# Designing a minibinder for an Enterobacterales N-acetyltransferase domain-containing protein

Target sequence: MNMQPQRAPAQPLLCWRKGVFHISTDRQLLDIDAIQRFLSLPDRAAAERLARHGLCFGLYRKRHQLGFARMVTDYATFASVSELFVSAEYRGVGLGSWLTRCCLAHPALRGLRVTLPALQAPWRADCAAHAPRALH

Starting minibinder: GKIKISKKELRKILAKYFGSSAENDLDILFDLADNAEDIEVLYKLFEENKGKIEKGEMSAKDLINLFIKKMGFLDIEYEAIAN

The two are predicted to dock like this:
Amino acid sequence: MNMQPQRAPAQPLLCWRKGVFHISTDRQLLDIDAIQRFLSLPDRAAAERLARHGLCFGLYRKRHQLGFARMVTDYATFASVSELFVSAEYRGVGLGSWLTRCCLAHPALRGLRVTLPALQAPWRADCAAHAPRALH
Amino acid sequence: GKIKISKKELRKILAKYFGSSAENDLDILFDLADNAEDIEVLYKLFEENKGKIEKGEMSAKDLINLFIKKMGFLDIEYEAIAN
Repeated sequence: MNMQPQRAPAQPLLCWRKGVFHISTDRQLLDIDAIQRFLSLPDRAAAERLARHGLCFGLYRKRHQLGFARMVTDYATFASVSELFVSAEYRGVGLGSWLTRCCLAHPALRGLRVTLPALQAPWRADCAAHAPRALH
Repeated sequence: GKIKISKKELRKILAKYFGSSAENDLDILFDLADNAEDIEVLYKLFEENKGKIEKGEMSAKDLINLFIKKMGFLDIEYEAIAN
């Protein structure tokens, strides 16, 4: 059982696979230095603090982390995608969409109001303003 | 359908059509299409779109996205991992 900071219940570790790519919620797999670079955080300690909160998803090619997503949730009423990043070499080929779908499919989020804020996809801000309710 | 072309043969064909600038995208494509059934689907998609590819109207990224659409979203079923 994972001991979480004071707000999060323990969640099972989940993995989704396709070919040599996989998405995992195992915090121990997260590459904190990569997350710092992905999100342009001021130091490694900021990335460590960020990665300890919410539902975190790493996107991996074999052992190399190439993406990251984090859901902020109260596990009772709502969840929101707070961070969503895929390395530039891997964009435009459906991996970001797959990562997003895995976040939205997490069983802890069943029945909750889930949102995809425009900020994680600035080129999608106009779509977010007109987005239909309920993605799942 | 049984596979009619190997992964290695199909990659060589696609590299010929898309050129050396697409090598990273082809690496991704064949990381996604890593079994015989996937290769069969990918080969059929290539054949169906060969004319567009020859004319430069479909990029390697476009083919990847068609492959992902044809296979559905990547499998969202999950495996519980011991805590």

Every complex here is a computed model, so the outcomes are predictions, not measurements.

## The binder's tail and helix 2

Q: Is the E77R/Y78I/E79Q candidate predicted to bind more tightly than the starting design?

A: Yes, far more tightly, and it becomes the working design. The binder's tail loosens: Tyr78 lay against target Leu14, Trp16 and Pro107, whereas Ile78 only grazes the surface, and positions 79 and 81 lose backbone hydrogen bonds. The binder shifts, bringing its Met71 and Gly72 onto target Lys18. That new seating may explain the gain, but no single replacement can be credited.

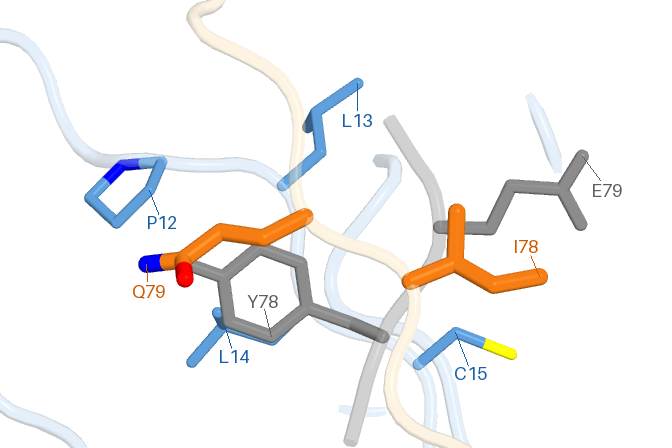
Y78I and E79Q near target Pro12 to Cys15, with the old binder laid onto the new pose; in close-ups, old side chains are gray, new ones orange and target residues blue. Each close-up shows one of several predicted models, with close polar atoms joined by dashes; the text counts only contacts that most of the models share.

Q: What's the predicted verdict on D75S/R77Y?

A: Neutral, so the working design stays. Both tail positions only brush the target before and after, which may be why removing their charges matters little.

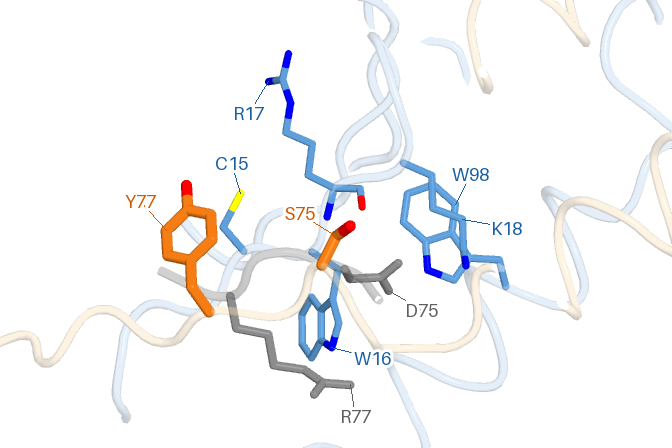
R77Y and D75S beside target Cys15 to Lys18 and Trp98.

Q: Is D31A/R77K likely to strengthen binding?

A: No, it probably weakens it greatly, and no reliable complex emerges. In helix 2, binder Asp31 rests on target Val20 and Phe21, shares a backbone hydrogen bond with Val20 and forms a salt bridge with Arg61. Alanine cannot make that bridge, a likelier cause than the conservative replacement at peripheral position 77.

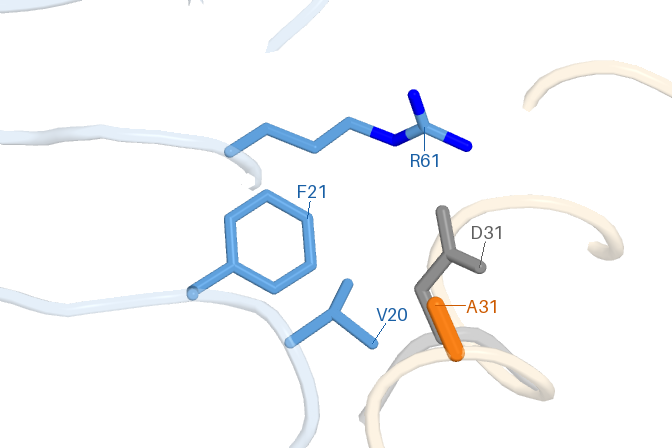
D31A laid onto the earlier pose, near target Val20, Phe21 and Arg61.

Q: Is the modelled effect of L32W/I78V on affinity enhancing, neutral or detrimental?

A: Neutral, and neither is kept. Binder Leu32 touches target Lys18 and Phe21. The larger tryptophan also reaches Gly94, Leu95 and Trp98 and hydrogen-bonds to the Val93 backbone, while binder Val78 settles on target Leu14. However, binder Ile28, Lys61 and Asn65 lose packing, which may cancel the gains.

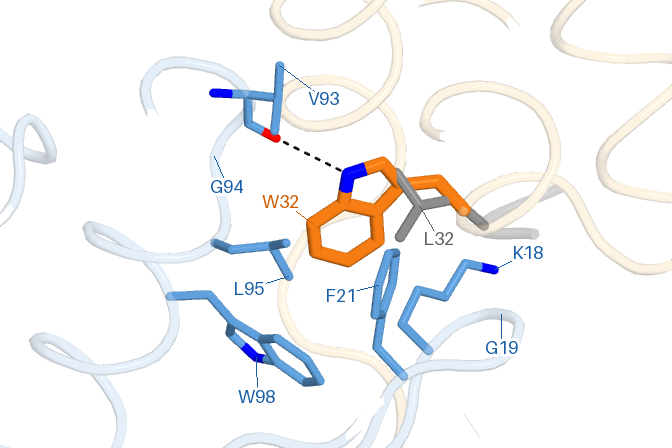
L32W among target Lys18, Phe21, Val93, Leu95 and Trp98.

## The loops and helix 4

Q: Is predicted binding better after D34S/I76V, or not?

A: Not. It's much worse, with no dependable pose. Binder Asp34, in the loop after helix 2, lay against target Gly19, and Ile76 only skimmed Cys15 to Arg17. Such light contacts don't explain so large a loss.

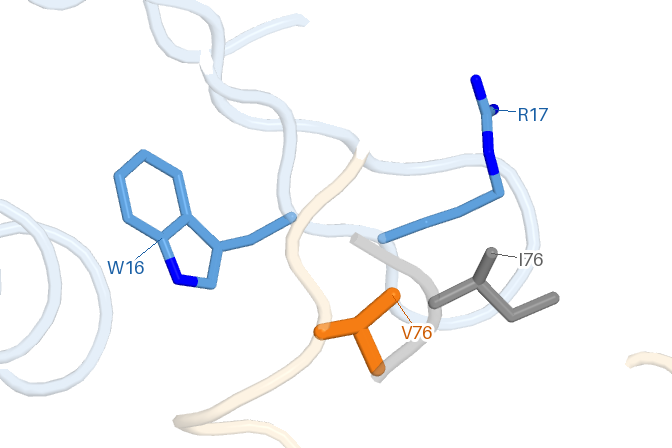
I76V laid onto the earlier pose, near target Trp16 and Arg17.

Q: Is I68Y/R77W/A80Y/A82R expected to compromise recognition of the target?

A: Yes, severely, and the binder's placement becomes uncertain. Of these positions, only Ile68 in helix 4 was firmly engaged, against target Lys18 and Gly94. Tyrosine may crowd that spot, though the bulky tail replacements could also be responsible.

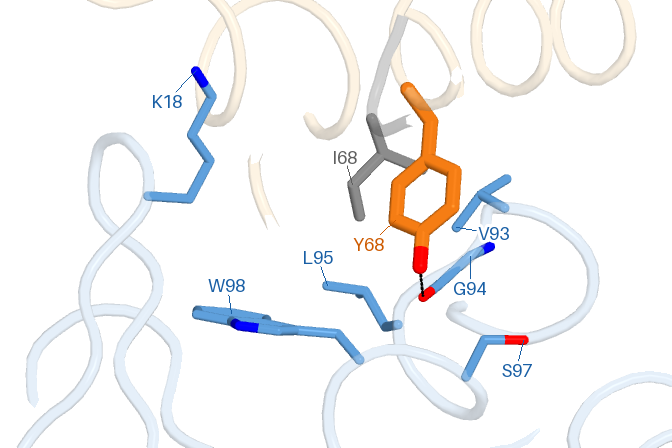
I68Y near target Lys18, Val93 to Leu95 and Trp98.

Q: Is D34N/N65M predicted to bind more tightly than the working design?

A: No, far less tightly, and no convincing complex forms. Binder Asn65 in helix 4 hydrogen-bonds to the backbone of target Gly92 and Gly94 and leans on Val93. Methionine cannot donate those bonds, a plausible cause, although position 34 changes too.

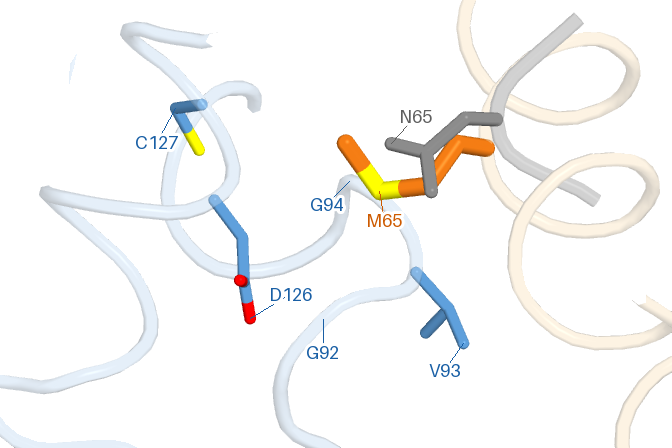
N65M laid onto the earlier pose, near target Gly92, Val93 and Gly94.

Q: What's the computed verdict on D34H/K61W?

A: Unfavourable, with weaker binding. Binder Lys61 in helix 4 hydrogen-bonded to the backbone of target Arg91 and touched Val93. The candidate docks differently, with Trp61 at target Ser97, Thr100 and Arg101, and His34 at Arg113 instead of Gly19. These new contacts apparently don't make up for the old ones.

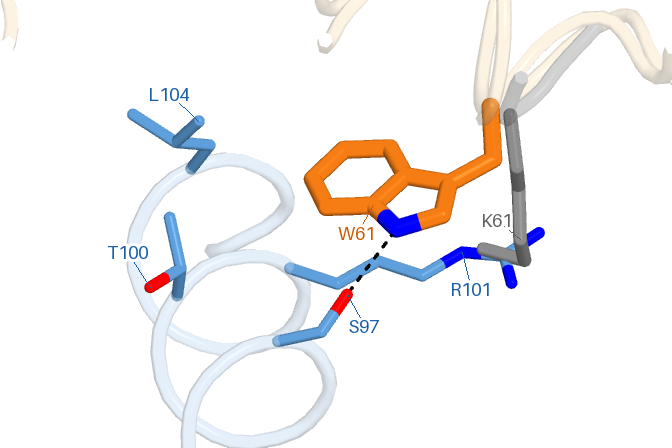
K61W near target Ser97, Thr100, Arg101 and Leu104, with the old binder laid onto the new pose.

## Around target Lys18, Phe21 and Leu95

Q: Is N24R/L32F/A80S likely to strengthen binding?

A: No, it probably weakens it. Binder Phe32 extends to target Leu95, but Arg24 in helix 2 merely rests on target Glu89, whose backbone Asn24 had hydrogen-bonded. Binder Ile28 and Lys61 also lose packing, perhaps tipping the balance. Position 80 stays marginal.

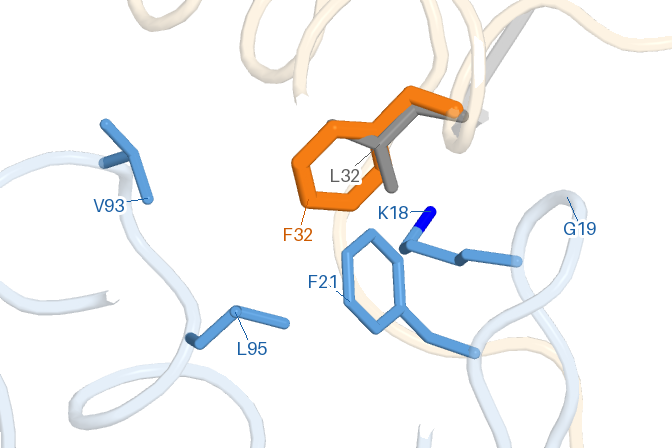
L32F near target Lys18, Phe21, Val93 and Leu95.

Q: Is the modelled effect of I28V/L32I/D34A/K61R enhancing, neutral or detrimental?

A: Strongly detrimental, leaving no trustworthy pose. All four positions touched the target. Shortening binder Ile28 and moving the branch point of Leu32 could loosen the hydrophobic fit around target Phe21 and Tyr90, but the effects can't be separated.

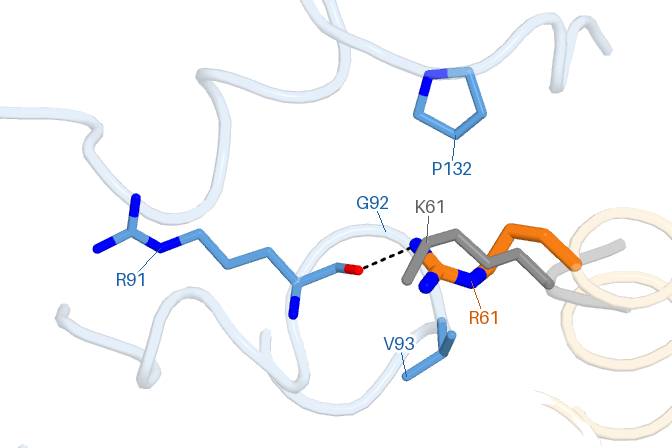
K61R near target Arg91, Gly92, Val93 and Pro132.

Q: Is predicted binding better after N24R/L32F/I68Q/F73W, or not?

A: Much better, and this becomes the working design. In a shifted pose, binder Arg24 hydrogen-bonds to the backbone of target Glu89 and lies on Tyr90, while Phe32 reaches Leu95. Gln68 replaces nonpolar packing with hydrogen bonds to target Lys18 and the Val93 backbone. Loop position 73, which only grazed target Arg101, now sets tryptophan against Lys18.

N24R and L32F also appeared in the weaker candidate with A80S. The difference therefore points to I68Q, F73W or keeping Ala80, without isolating any of them.

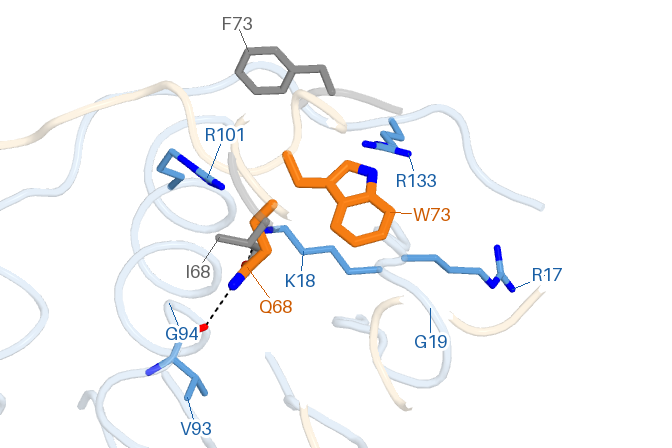
F73W and I68Q near target Lys18, Val93, Gly94 and Arg101, with the old binder laid onto the new pose.

Q: Is R24H/D31M/I76V/I81V expected to compromise recognition?

A: Yes, badly, with no credible docking. Binder positions 76 and 81 had no lasting contact. Suspicion falls on Met31, which cannot pair with target Arg61, and on His24, which lacks arginine's reach toward target Glu89 and Tyr90.

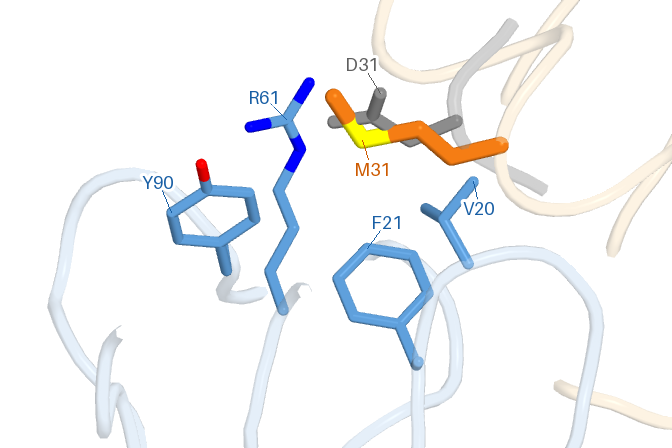
D31M near target Val20, Phe21, Arg61 and Tyr90.

Q: Is F32L/R77E/A80S predicted to bind more tightly than the working design?

A: No, less tightly. Binder Leu32 keeps target Lys18 and Phe21 but loses Leu95, although binder Ile28 regains Phe21. Positions 77 and 80 stay clear of the target. The lost ring is a reasonable suspect, but A80S has now accompanied two weaker candidates.

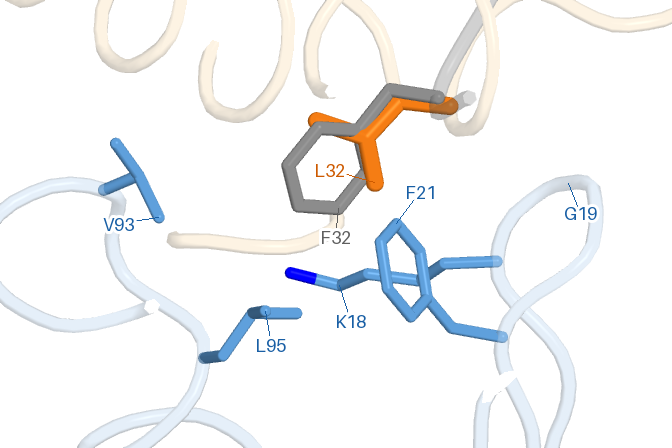
F32L near target Lys18, Phe21, Val93 and Leu95.

## Along the target's two glycine-containing loops

Q: What's the computed verdict on N65D/W73R?

A: Very unfavourable, with much weaker binding. The pose shifts and neither position keeps a steady contact. Unlike binder Asn65, aspartate cannot donate a hydrogen bond to the backbone of target Gly92. Arg73 puts a positive charge where tryptophan covered target Lys18. Either could account for the loss.

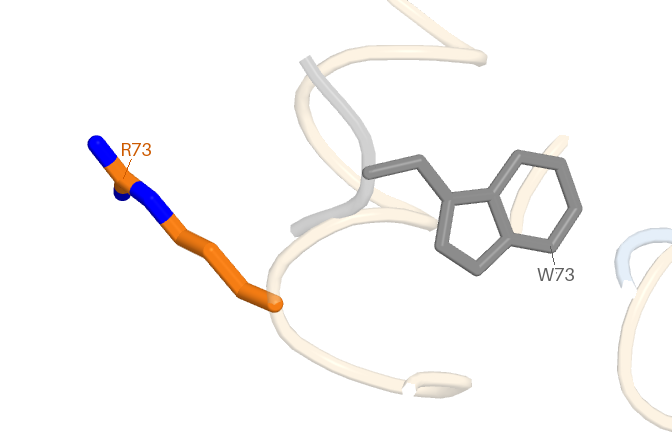
W73R with the old binder laid onto the new pose, where no target residue is near enough to be drawn.

Q: Is R24Q/D31Y likely to strengthen binding?

A: No, it probably weakens it sharply, and the pose is unreliable. Binder Gln24 is shorter than the arginine that reached target Tyr90, and Tyr31 cannot form the salt bridge with target Arg61. Small, flexible and aromatic substitutes for Asp31 have all fared badly, suggesting its charge matters, though none came alone.

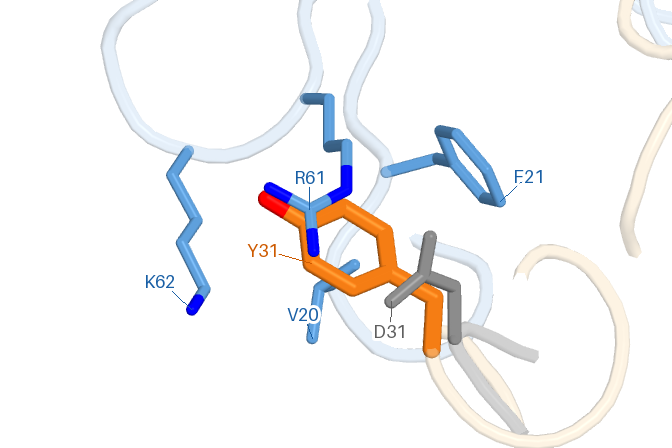
D31Y laid onto the earlier pose, near target Val20, Phe21, Arg61 and Lys62.

Q: Is the modelled effect of D34I/Q79E enhancing, neutral or detrimental?

A: Enhancing, and both replacements are kept. The pose shifts: binder Ile34 stays on target Gly19 but loses the Val20 contact that aspartate had, while the restored Glu79 just brushes target Leu13 and Leu14. These contacts don't explain the gain, but they suggest position 34 needs no negative charge.

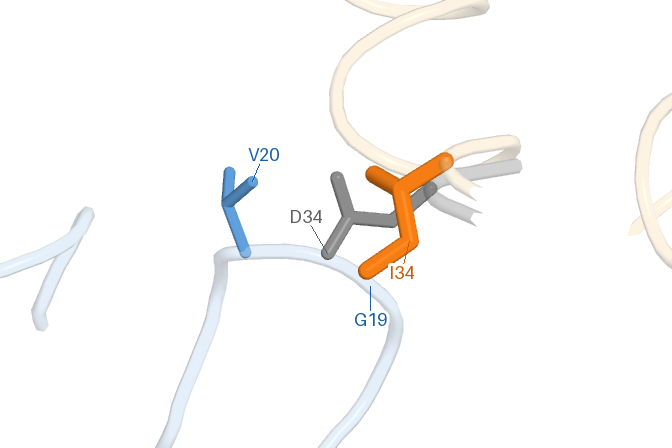
D34I beside target Gly19 and Val20.

## What the target wants

The D34I/Q79E candidate is the best overall, with a confidently modelled interface and far better predicted binding than the start. It carries N24R/L32F/D34I/I68Q/F73W/E77R/Y78I.

Final sequence: GKIKISKKELRKILAKYFGSSAERDLDILFDFAINAEDIEVLYKLFEENKGKIEKGEMSAKDLINLFQKKMGWLDIRIEAIAN

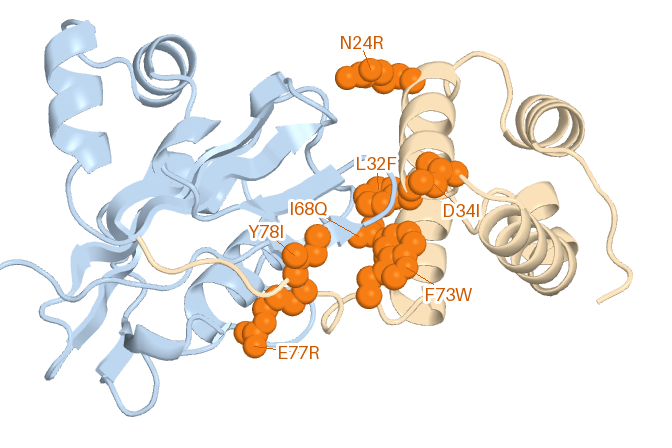
The final complex, with the target pale blue, the binder pale orange and side chains that differ from the start as orange spheres.

On binder helix 2, the predictions favor an acidic Asp31 opposite target Arg61, flanked by hydrophobic side chains: Ile28 on target Tyr90 and Val93, and Phe32 across target Lys18, Phe21 and Leu95. Binder Arg24 lies along target Glu89 and Tyr90, and Ile34 covers target Gly19.

On helix 4, they favor hydrogen-bond donors. Binder Lys61, Asn65 and Gln68 engage the target backbone from Arg91 to Gly94, while binder Ile64 rests on target Val93. Binder Gln68 and the aromatic Trp73 also meet target Lys18. The tail beyond needs little direct contact.

Because replacements always came in groups, these preferences are inferences. The predictions argue most consistently against removing the charge at binder position 31 or the side-chain donor at 65, and against assuming that a bulkier residue or extra contacts will improve the fit.